Student: The target is a Nif11 domain-containing protein from Prochlorococcus: MANQLGQFIRKSKSDASLKAQLKSNCADVVAIAKAHGFVITEEDLNDFEESSKAFIDRTIKSIGMGDPEETMKRYQVYNLVLSAWIRQKTKPIQL

The starting nanobody, numbered sequentially along its chain, is: DVQLVESGGGVVQPGGSLRLSCVASGYSVSSLDMGWYRQAPGKEREKVAHIYRPGNINYADSAKGRFTISRDESKNTVYLQMNSLRPEDTAAYYCRAYHPFLFTSYWGQGTLVTVSS

Backbone model:
């Protein structure tokens, strides 16, 4: 059901309620997707994460003196589903 | 949430050296794009040196050959070694972290570097 992730990502760019849920520090991406009618697995999200990271890394390596934040905005790489998934998986490090 | 704490600024004579430190919390420095910026009085803030998550490094022309950025994952710290300092290097120096997958920037409060006779 790879198409469901694409549809979920598209909805996340226009739906205010979904945006707010995905911005939460406690977001559970699979549960949020299910509540909005999408069946998305952790494997789907891990695959999406891997391809997204590869693209972002290639972009960053090739920007020369450019600013990564401005470059991500210019290429419209920003994605609430990606950021929510990364946040969910990445527990804060105690130092 | 990421917090960045700079240290190592001070007053130094021309030709001297300083090492700035930026201790990060929240994420490993090796998972972030880390950089040093500076702002002199009456001037716009400018990029000095940047170390990207994969390890590649970029310097402003004014810093090349004199400044070295590095990171120490065991101390979760990024350094800026500044050698052959000149009066025009006088500025407030700021550490910046950018999370390339969360699309979020974090800034330190800055540390003052003064280079004068």
């Amino acid at each position: 059901m790879a198409n469901q992730l694409g549809q979920f990502i598209r909805k996340s760019k226009s739906d205010a309620s979904l945006k707010a849920q995905l911005k939460s520090n406690c977001a559970d991406v699979v549960a949020i997707a299910k509540a909005h009618g999408f069946v998305i697995t952790e494997e789907d999200l891990n695959d999406f994460e891997e391809s997204s990271k590869a693209f972002i890394d290639r972009t960053i390596k090739s920007i020369g003196m450019g600013d990564p934040e401005e470059t991500m905005k210019r290429y419209q790489v920003y994605n609430l589903v990606l950021s929510a998934w990364i946040r969910q998986k990445t527990k804060p490090i105690q130092l | 949430d990421v917090q960045l704490v700079e240290s190592g600024g001070g007053v130094v004579q021309p030709g001297g050296s300083l090492r700035l430190s930026c201790v990060a919390s929240g994420y490993s420095v090796s998972s972030l794009d880390m950089g040093w910026y500076r702002q002199a009085p009456g001037k716009e803030r400018e990029k000095v040196a940047h170390i990207y998550r994969p390890g590649n490094i970029n310097y402003a022309d004014s810093a090349k050959g004199r400044f070295t950025i590095s990171r120490d994952e065991s101390k979760n710290t990024v350094y800026l070694q500044m050698n052959s300092l000149r009066p025009e290097d006088t500025a407030a120096y700021y550490c910046r972290a950018y999370h390339p997958f969360l699309f979020t920037s974090y800034w330190g409060q800055g540390t003052l570097v003064t280079v004068s006779s």

Tutor: Every structure and outcome here is computed by a predictive model, not measured.

Student: The first step is S28T in CDR1, where the binder's S28 grazes target I93. Is the variant predicted to bind better, worse or the same?

Tutor: About the same. T28 makes no steady contact, and binder G26 loses its backbone hydrogen bond to I93, apparently at little cost. The starting sequence remains the working design.

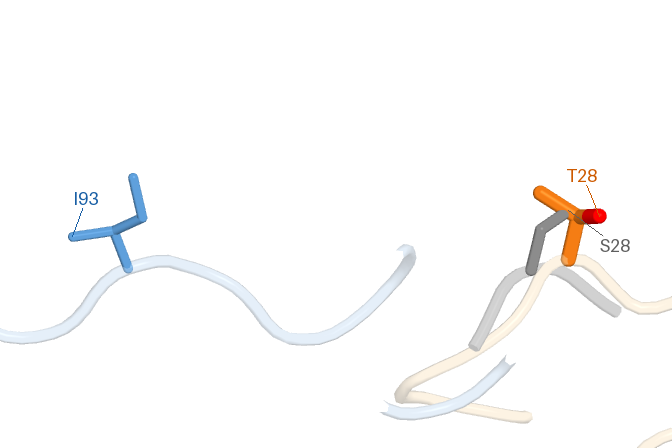
S28T beside target I93, with the old side chain gray, the new one orange and target residues blue. Only one of the repeated predictions is pictured each time, with dashes for its possible hydrogen bonds; the text counts only contacts that most of the models share.

Student: In CDR3, H99 brushes target I86, while L102 rests against S83, I86 and R87 on that same helix. H99N/L102K: predicted gain, loss or wash?

Tutor: A large loss, with no reliable binding pose, so neither mutation stays. Lysine may be unwelcome beside hydrophobic I86 and positive R87, but H99N could also contribute.

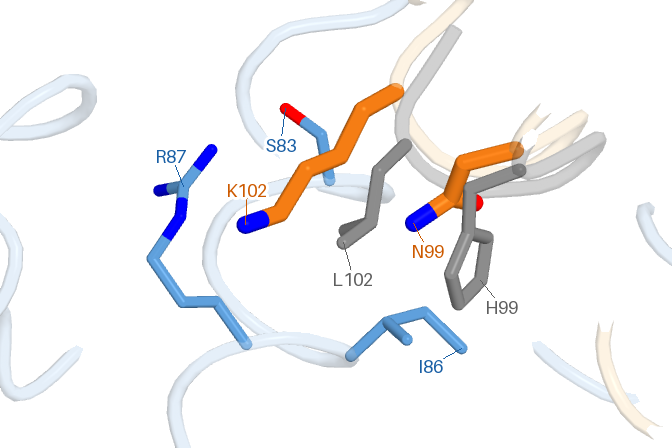
H99N/L102K laid onto the earlier pose, with target S83, I86 and R87.

Student: Also in CDR3, Y98 lies against target P68 and E69, and S105 hydrogen-bonds to E69. What happens to predicted binding with Y98L/S105G?

Tutor: It decreases, and the pair is dropped. The model cannot place the binder confidently. Losing a flat ring against proline and losing the serine hydroxyl are both plausible causes.

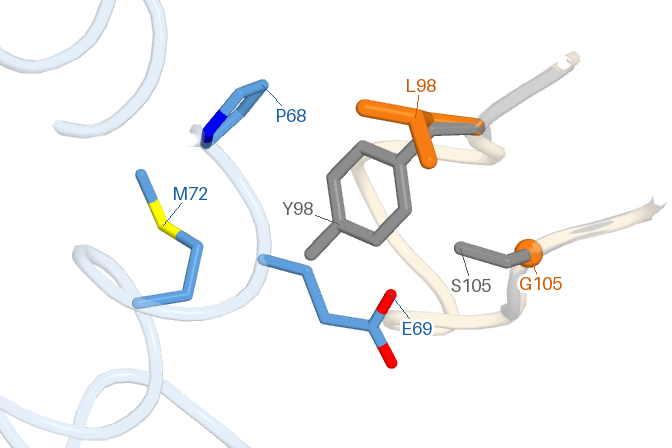
Y98L/S105G laid onto the earlier pose, with target P68, E69 and M72.

Student: F103 in CDR3 nestles among target I56, M72, V77, Y78 and L82. Suppose F103R were introduced. What would binding do?

Tutor: It is predicted to weaken sharply, so F103 stays. No dependable pose emerges. Those neighbors form a hydrophobic patch, where burying a charge is probably costly.

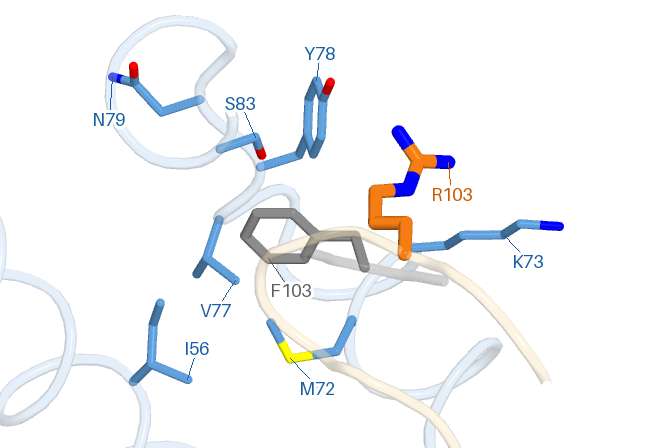
F103R with target I56, M72, V77 and Y78.

Student: Y98W/L102I changes the binder's contacts with target P68 and E69, and with the helix bearing I86. Would it bind more or less avidly than the working design?

Tutor: Far less avidly, by prediction, and it is discarded. The pose is uncertain. Both side chains remain largely hydrophobic, so shape may matter: tryptophan is bulkier, and isoleucine branches nearer the backbone. Either could be responsible.

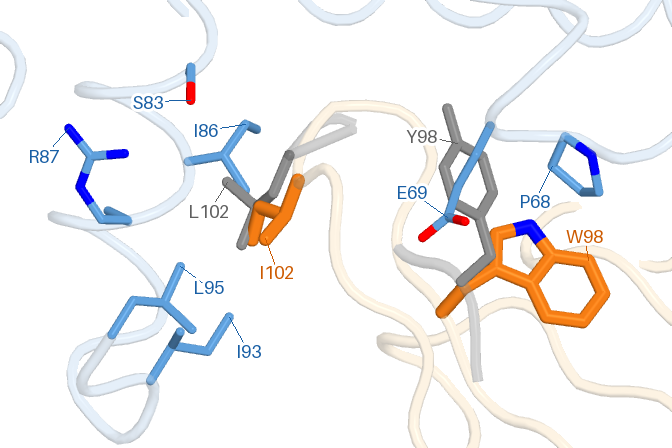
Y98W/L102I with target P68, E69, S83, I86 and R87.

Student: Again, L102 sits against target S83, I86 and R87, and S105 bonds to E69. True or false: L102F/S105N boosts predicted affinity.

Tutor: False; it falls steeply, and the working design stands. Without a trustworthy pose, I can only suggest that phenylalanine crowds the helix or asparagine suits E69 poorly. Every replacement of L102 has come with another mutation, so its own role remains unresolved.

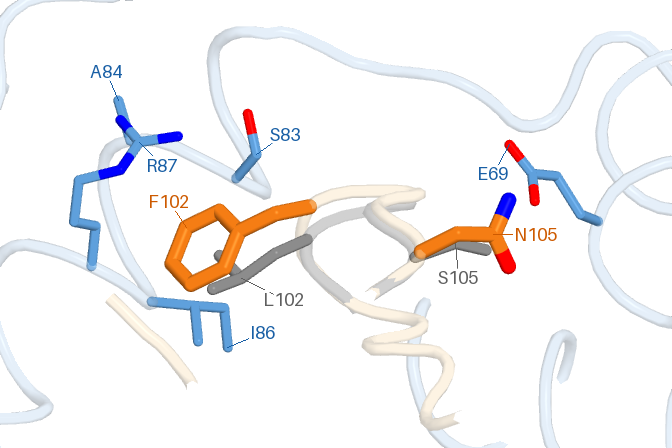
L102F/S105N laid onto the earlier pose, with target E69, S83, I86 and R87.

Student: S105Y alone replaces the serine bonded to target E69. Is the prediction better, worse or the same?

Tutor: Much worse, so it is set aside. No convincing pose is found. Tyrosine keeps a hydroxyl, but its rigid ring may hold that group badly for E69.

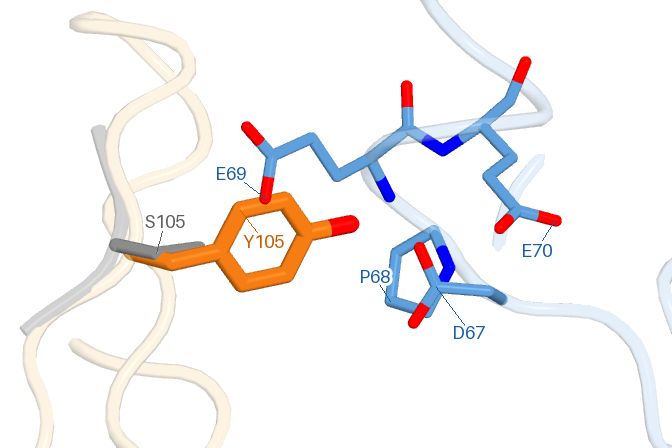
S105Y laid onto the earlier pose, with target D67, P68, E69 and E70.

Student: G26 in CDR1 shares a backbone hydrogen bond with target I93, and Y98 covers P68 and E69. G26L/Y98F: predicted gain, loss or wash?

Tutor: A gain, and this becomes the working design. L26 has no steady contact here, while F98 keeps P68 and E69 and adds M72. Binder F101 gains a backbone hydrogen bond to target S83, and F103 trades I56, V77 and L82 for E69 and K73. Shedding the hydroxyl may let the ring settle against methionine, though the mutations cannot be credited separately.

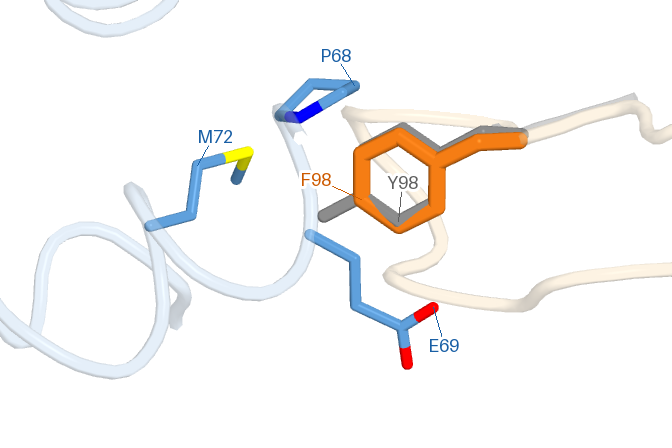
Y98F with target P68, E69 and M72.

Student: Y52 in CDR2 touches target I60 and P68 and hydrogen-bonds to the backbone of G64 and G66. S105 still bonds to E69. What does Y52R/S105R do to predicted binding?

Tutor: It increases, and both mutations are carried forward. R52 keeps those backbone bonds and now leans on I63, while R105 forms a salt bridge with E69. Binder H50 and N76 pick up target M65 and I93 respectively, and P54 leaves K61. Added positive charge plausibly suits the acidic stretch around E69, although neither arginine's share is isolated.

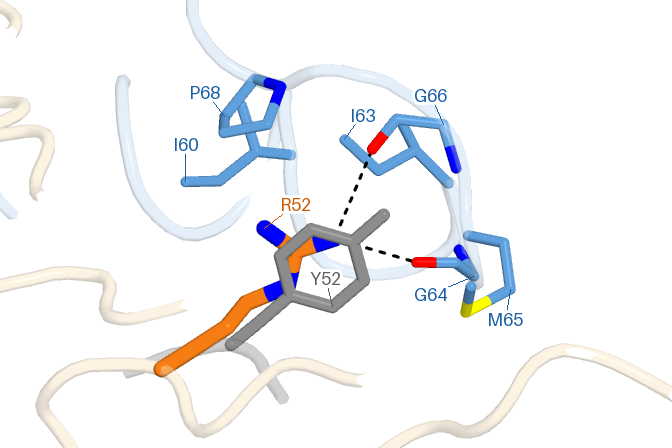
Y52R with target I60, I63, G64, G66 and P68.

Student: Y59 in CDR2 only skims target M65. Suppose Y59N were introduced. How would binding respond?

Tutor: It is expected to weaken, so Y59 stays. N59 has no lasting contact, the binder's framework residue K47 loses M65 and its bond to the G66 backbone, and R52 loses I63. The tyrosine may support its neighbors more than it grips the target.

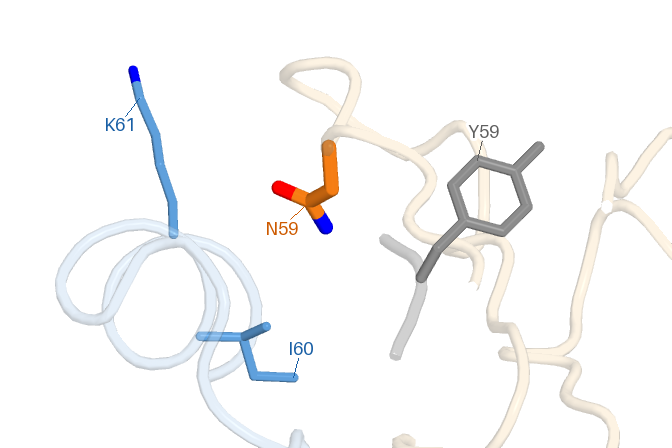
Y59N with the old binder laid onto the new pose, showing target I60 and K61.

Student: N58 in CDR2 fits against G64 and M65 in a target loop. Would N58Y bind more or less avidly?

Tutor: Much less avidly in the model, and it is not kept. Y58 retains M65 but loses G64. Binder R52 gains P68, while K47 loses its bond to G66. The ring may fit this loop poorly.

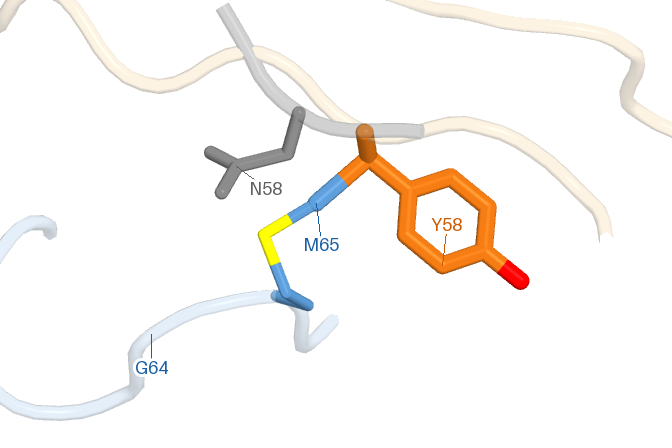
N58Y with target G64 and M65.

Student: The binder's S28 still just grazes target I93. True or false: S28P raises predicted affinity.

Tutor: False; it stays about level, and the working design is unchanged. P28 does settle against I93, but that brings no clear benefit. Together with S28T, this suggests a tolerant, peripheral position.

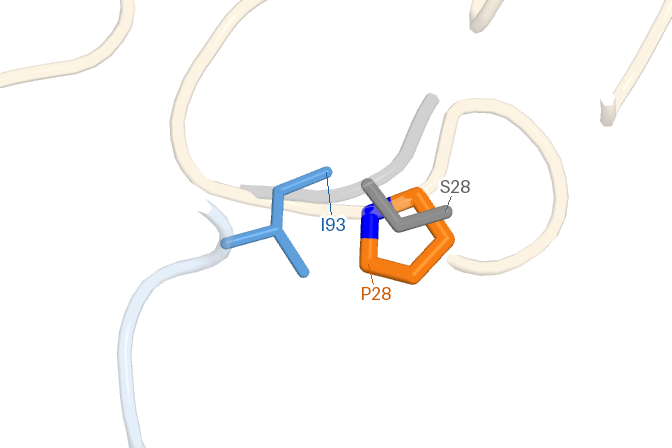
S28P with target I93.

Student: P54 in CDR2 now has no steady target contact. Is P54Q predicted to be better, worse or the same?

Tutor: Better, and it joins the working design. Q54 rests against target D57, binder R52 shifts from I63 to I60, and P100 also reaches I60. A polar side chain suits the aspartate, and removing proline may free CDR2 to fit along that helix.

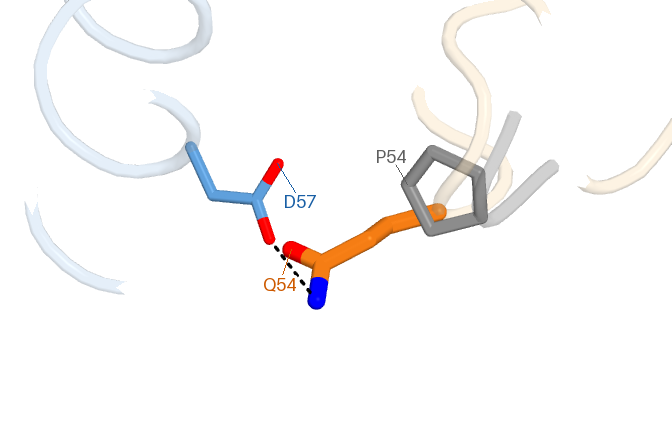
P54Q with target D57.

Student: F98 in CDR3 spans target P68, E69 and M72. F98N: predicted gain, loss or wash?

Tutor: A heavy loss, so F98 remains. N98 only brushes P68 and E69. The damage spreads along CDR3: P100 loses target I60, F101 its bond to S83, and F103 its contact with E69. The ring probably both covers this surface and braces the loop.

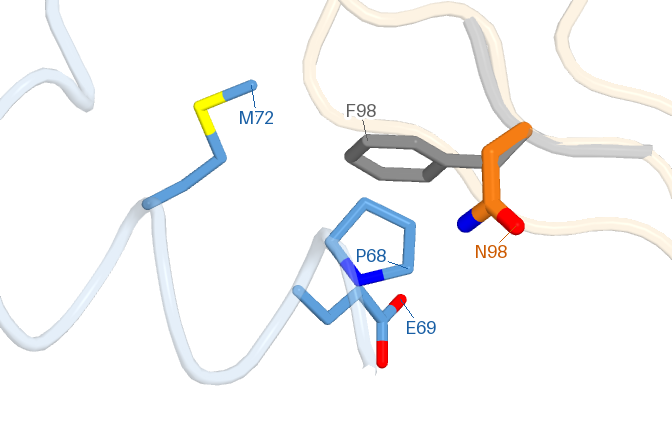
F98N with target P68, E69 and M72.

Student: Back to binder N58, against target G64 and M65. What happens to predicted binding with N58T?

Tutor: It drops sharply, and N58 is retained. Like tyrosine, threonine holds M65 but loses G64. Since a small replacement fares badly too, bulk alone is an unlikely explanation. Asparagine's particular shape or amide seems to matter.

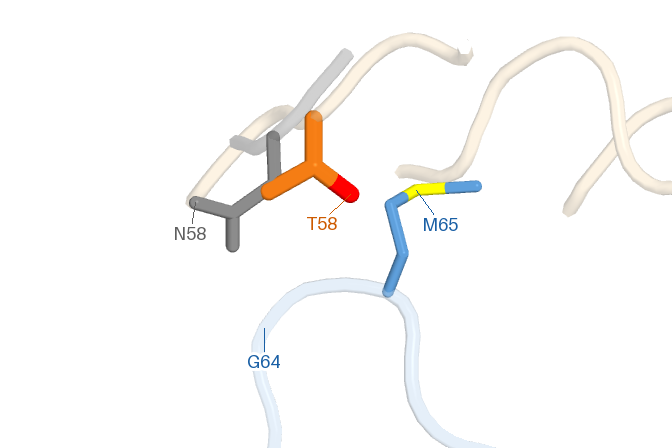
N58T with target G64 and M65.

Student: R52 in CDR2 lies on target I60 and bonds to the backbone of G64 and G66. Suppose R52G were introduced. What would follow?

Tutor: Binding would be expected to weaken greatly, so R52 stays. G52 makes no stable contact. Binder K47 loses a bond to the M65 backbone and H50 loses M65 too, though D33 gains P68. Tyrosine and arginine could both reach the target loop's backbone, which suggests this position needs a long side chain able to hydrogen-bond.

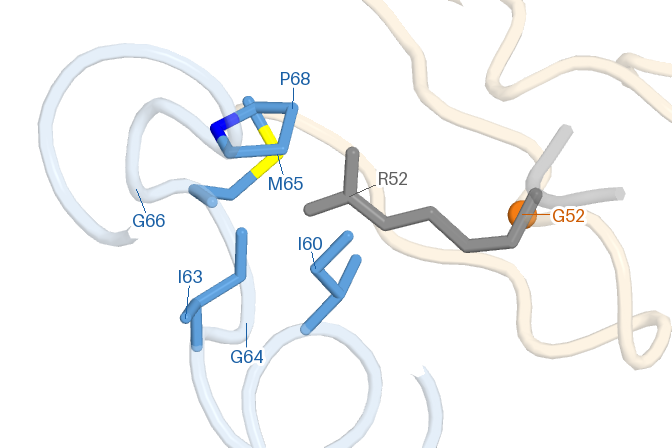
R52G with target I60, G64, M65 and G66.

Student: R96 in CDR3 forms salt bridges with target D67 and E69. Would R96Y bind more or less avidly?

Tutor: Less avidly, the model predicts, and R96 is kept. Y96 has no steady contact. Binder R105 gains a salt bridge to D67 and H50 bonds to the G64 backbone, but these apparently fail to replace the lost charge pairing.

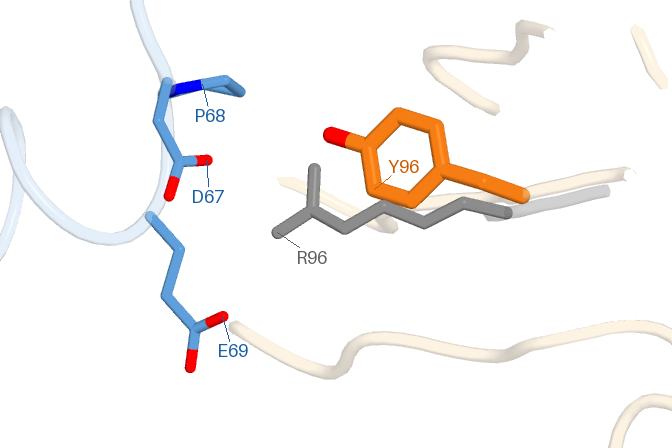
R96Y with target D67, P68 and E69.

Student: Which design comes out best overall?

Tutor: The one carrying G26L/Y52R/P54Q/Y98F/S105R, which is predicted to bind far better than the start, with a confident interface. Its sequence is: DVQLVESGGGVVQPGGSLRLSCVASLYSVSSLDMGWYRQAPGKEREKVAHIRRQGNINYADSAKGRFTISRDESKNTVYLQMNSLRPEDTAAYYCRAFHPFLFTRYWGQGTLVTVSS

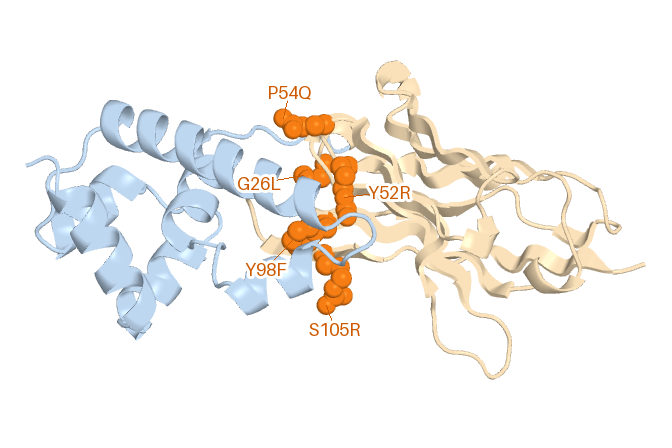
The final complex, with the target pale blue, the binder pale orange and the changed side chains as orange spheres.

Student: So what does this target want from a binder?

Tutor: The predictions favor a hydrophobic CDR3 flanked by positive charge. F98 covers target P68, E69 and M72; F103 meets M72, K73 and Y78; and F101 and L102 lie along the helix bearing S83 and I86. Arginines at binder positions 96 and 105 pair with the acidic D67 and E69 patch.

In CDR2, they favor a long hydrogen-bond donor at 52 and asparagine at 58 for the target's G64 to G66 loop, with Y59 in support. Glutamine at 54 joins R53 beside target D57. CDR1 meets the target around T90 to I93, where binder position 28 appears forgiving.

They argue against arginine at 103, asparagine at 98 or 59, glycine at 52, threonine or tyrosine at 58, and tyrosine at 96 or 105. Replacing L102 also looks risky, though that evidence comes only from paired mutations.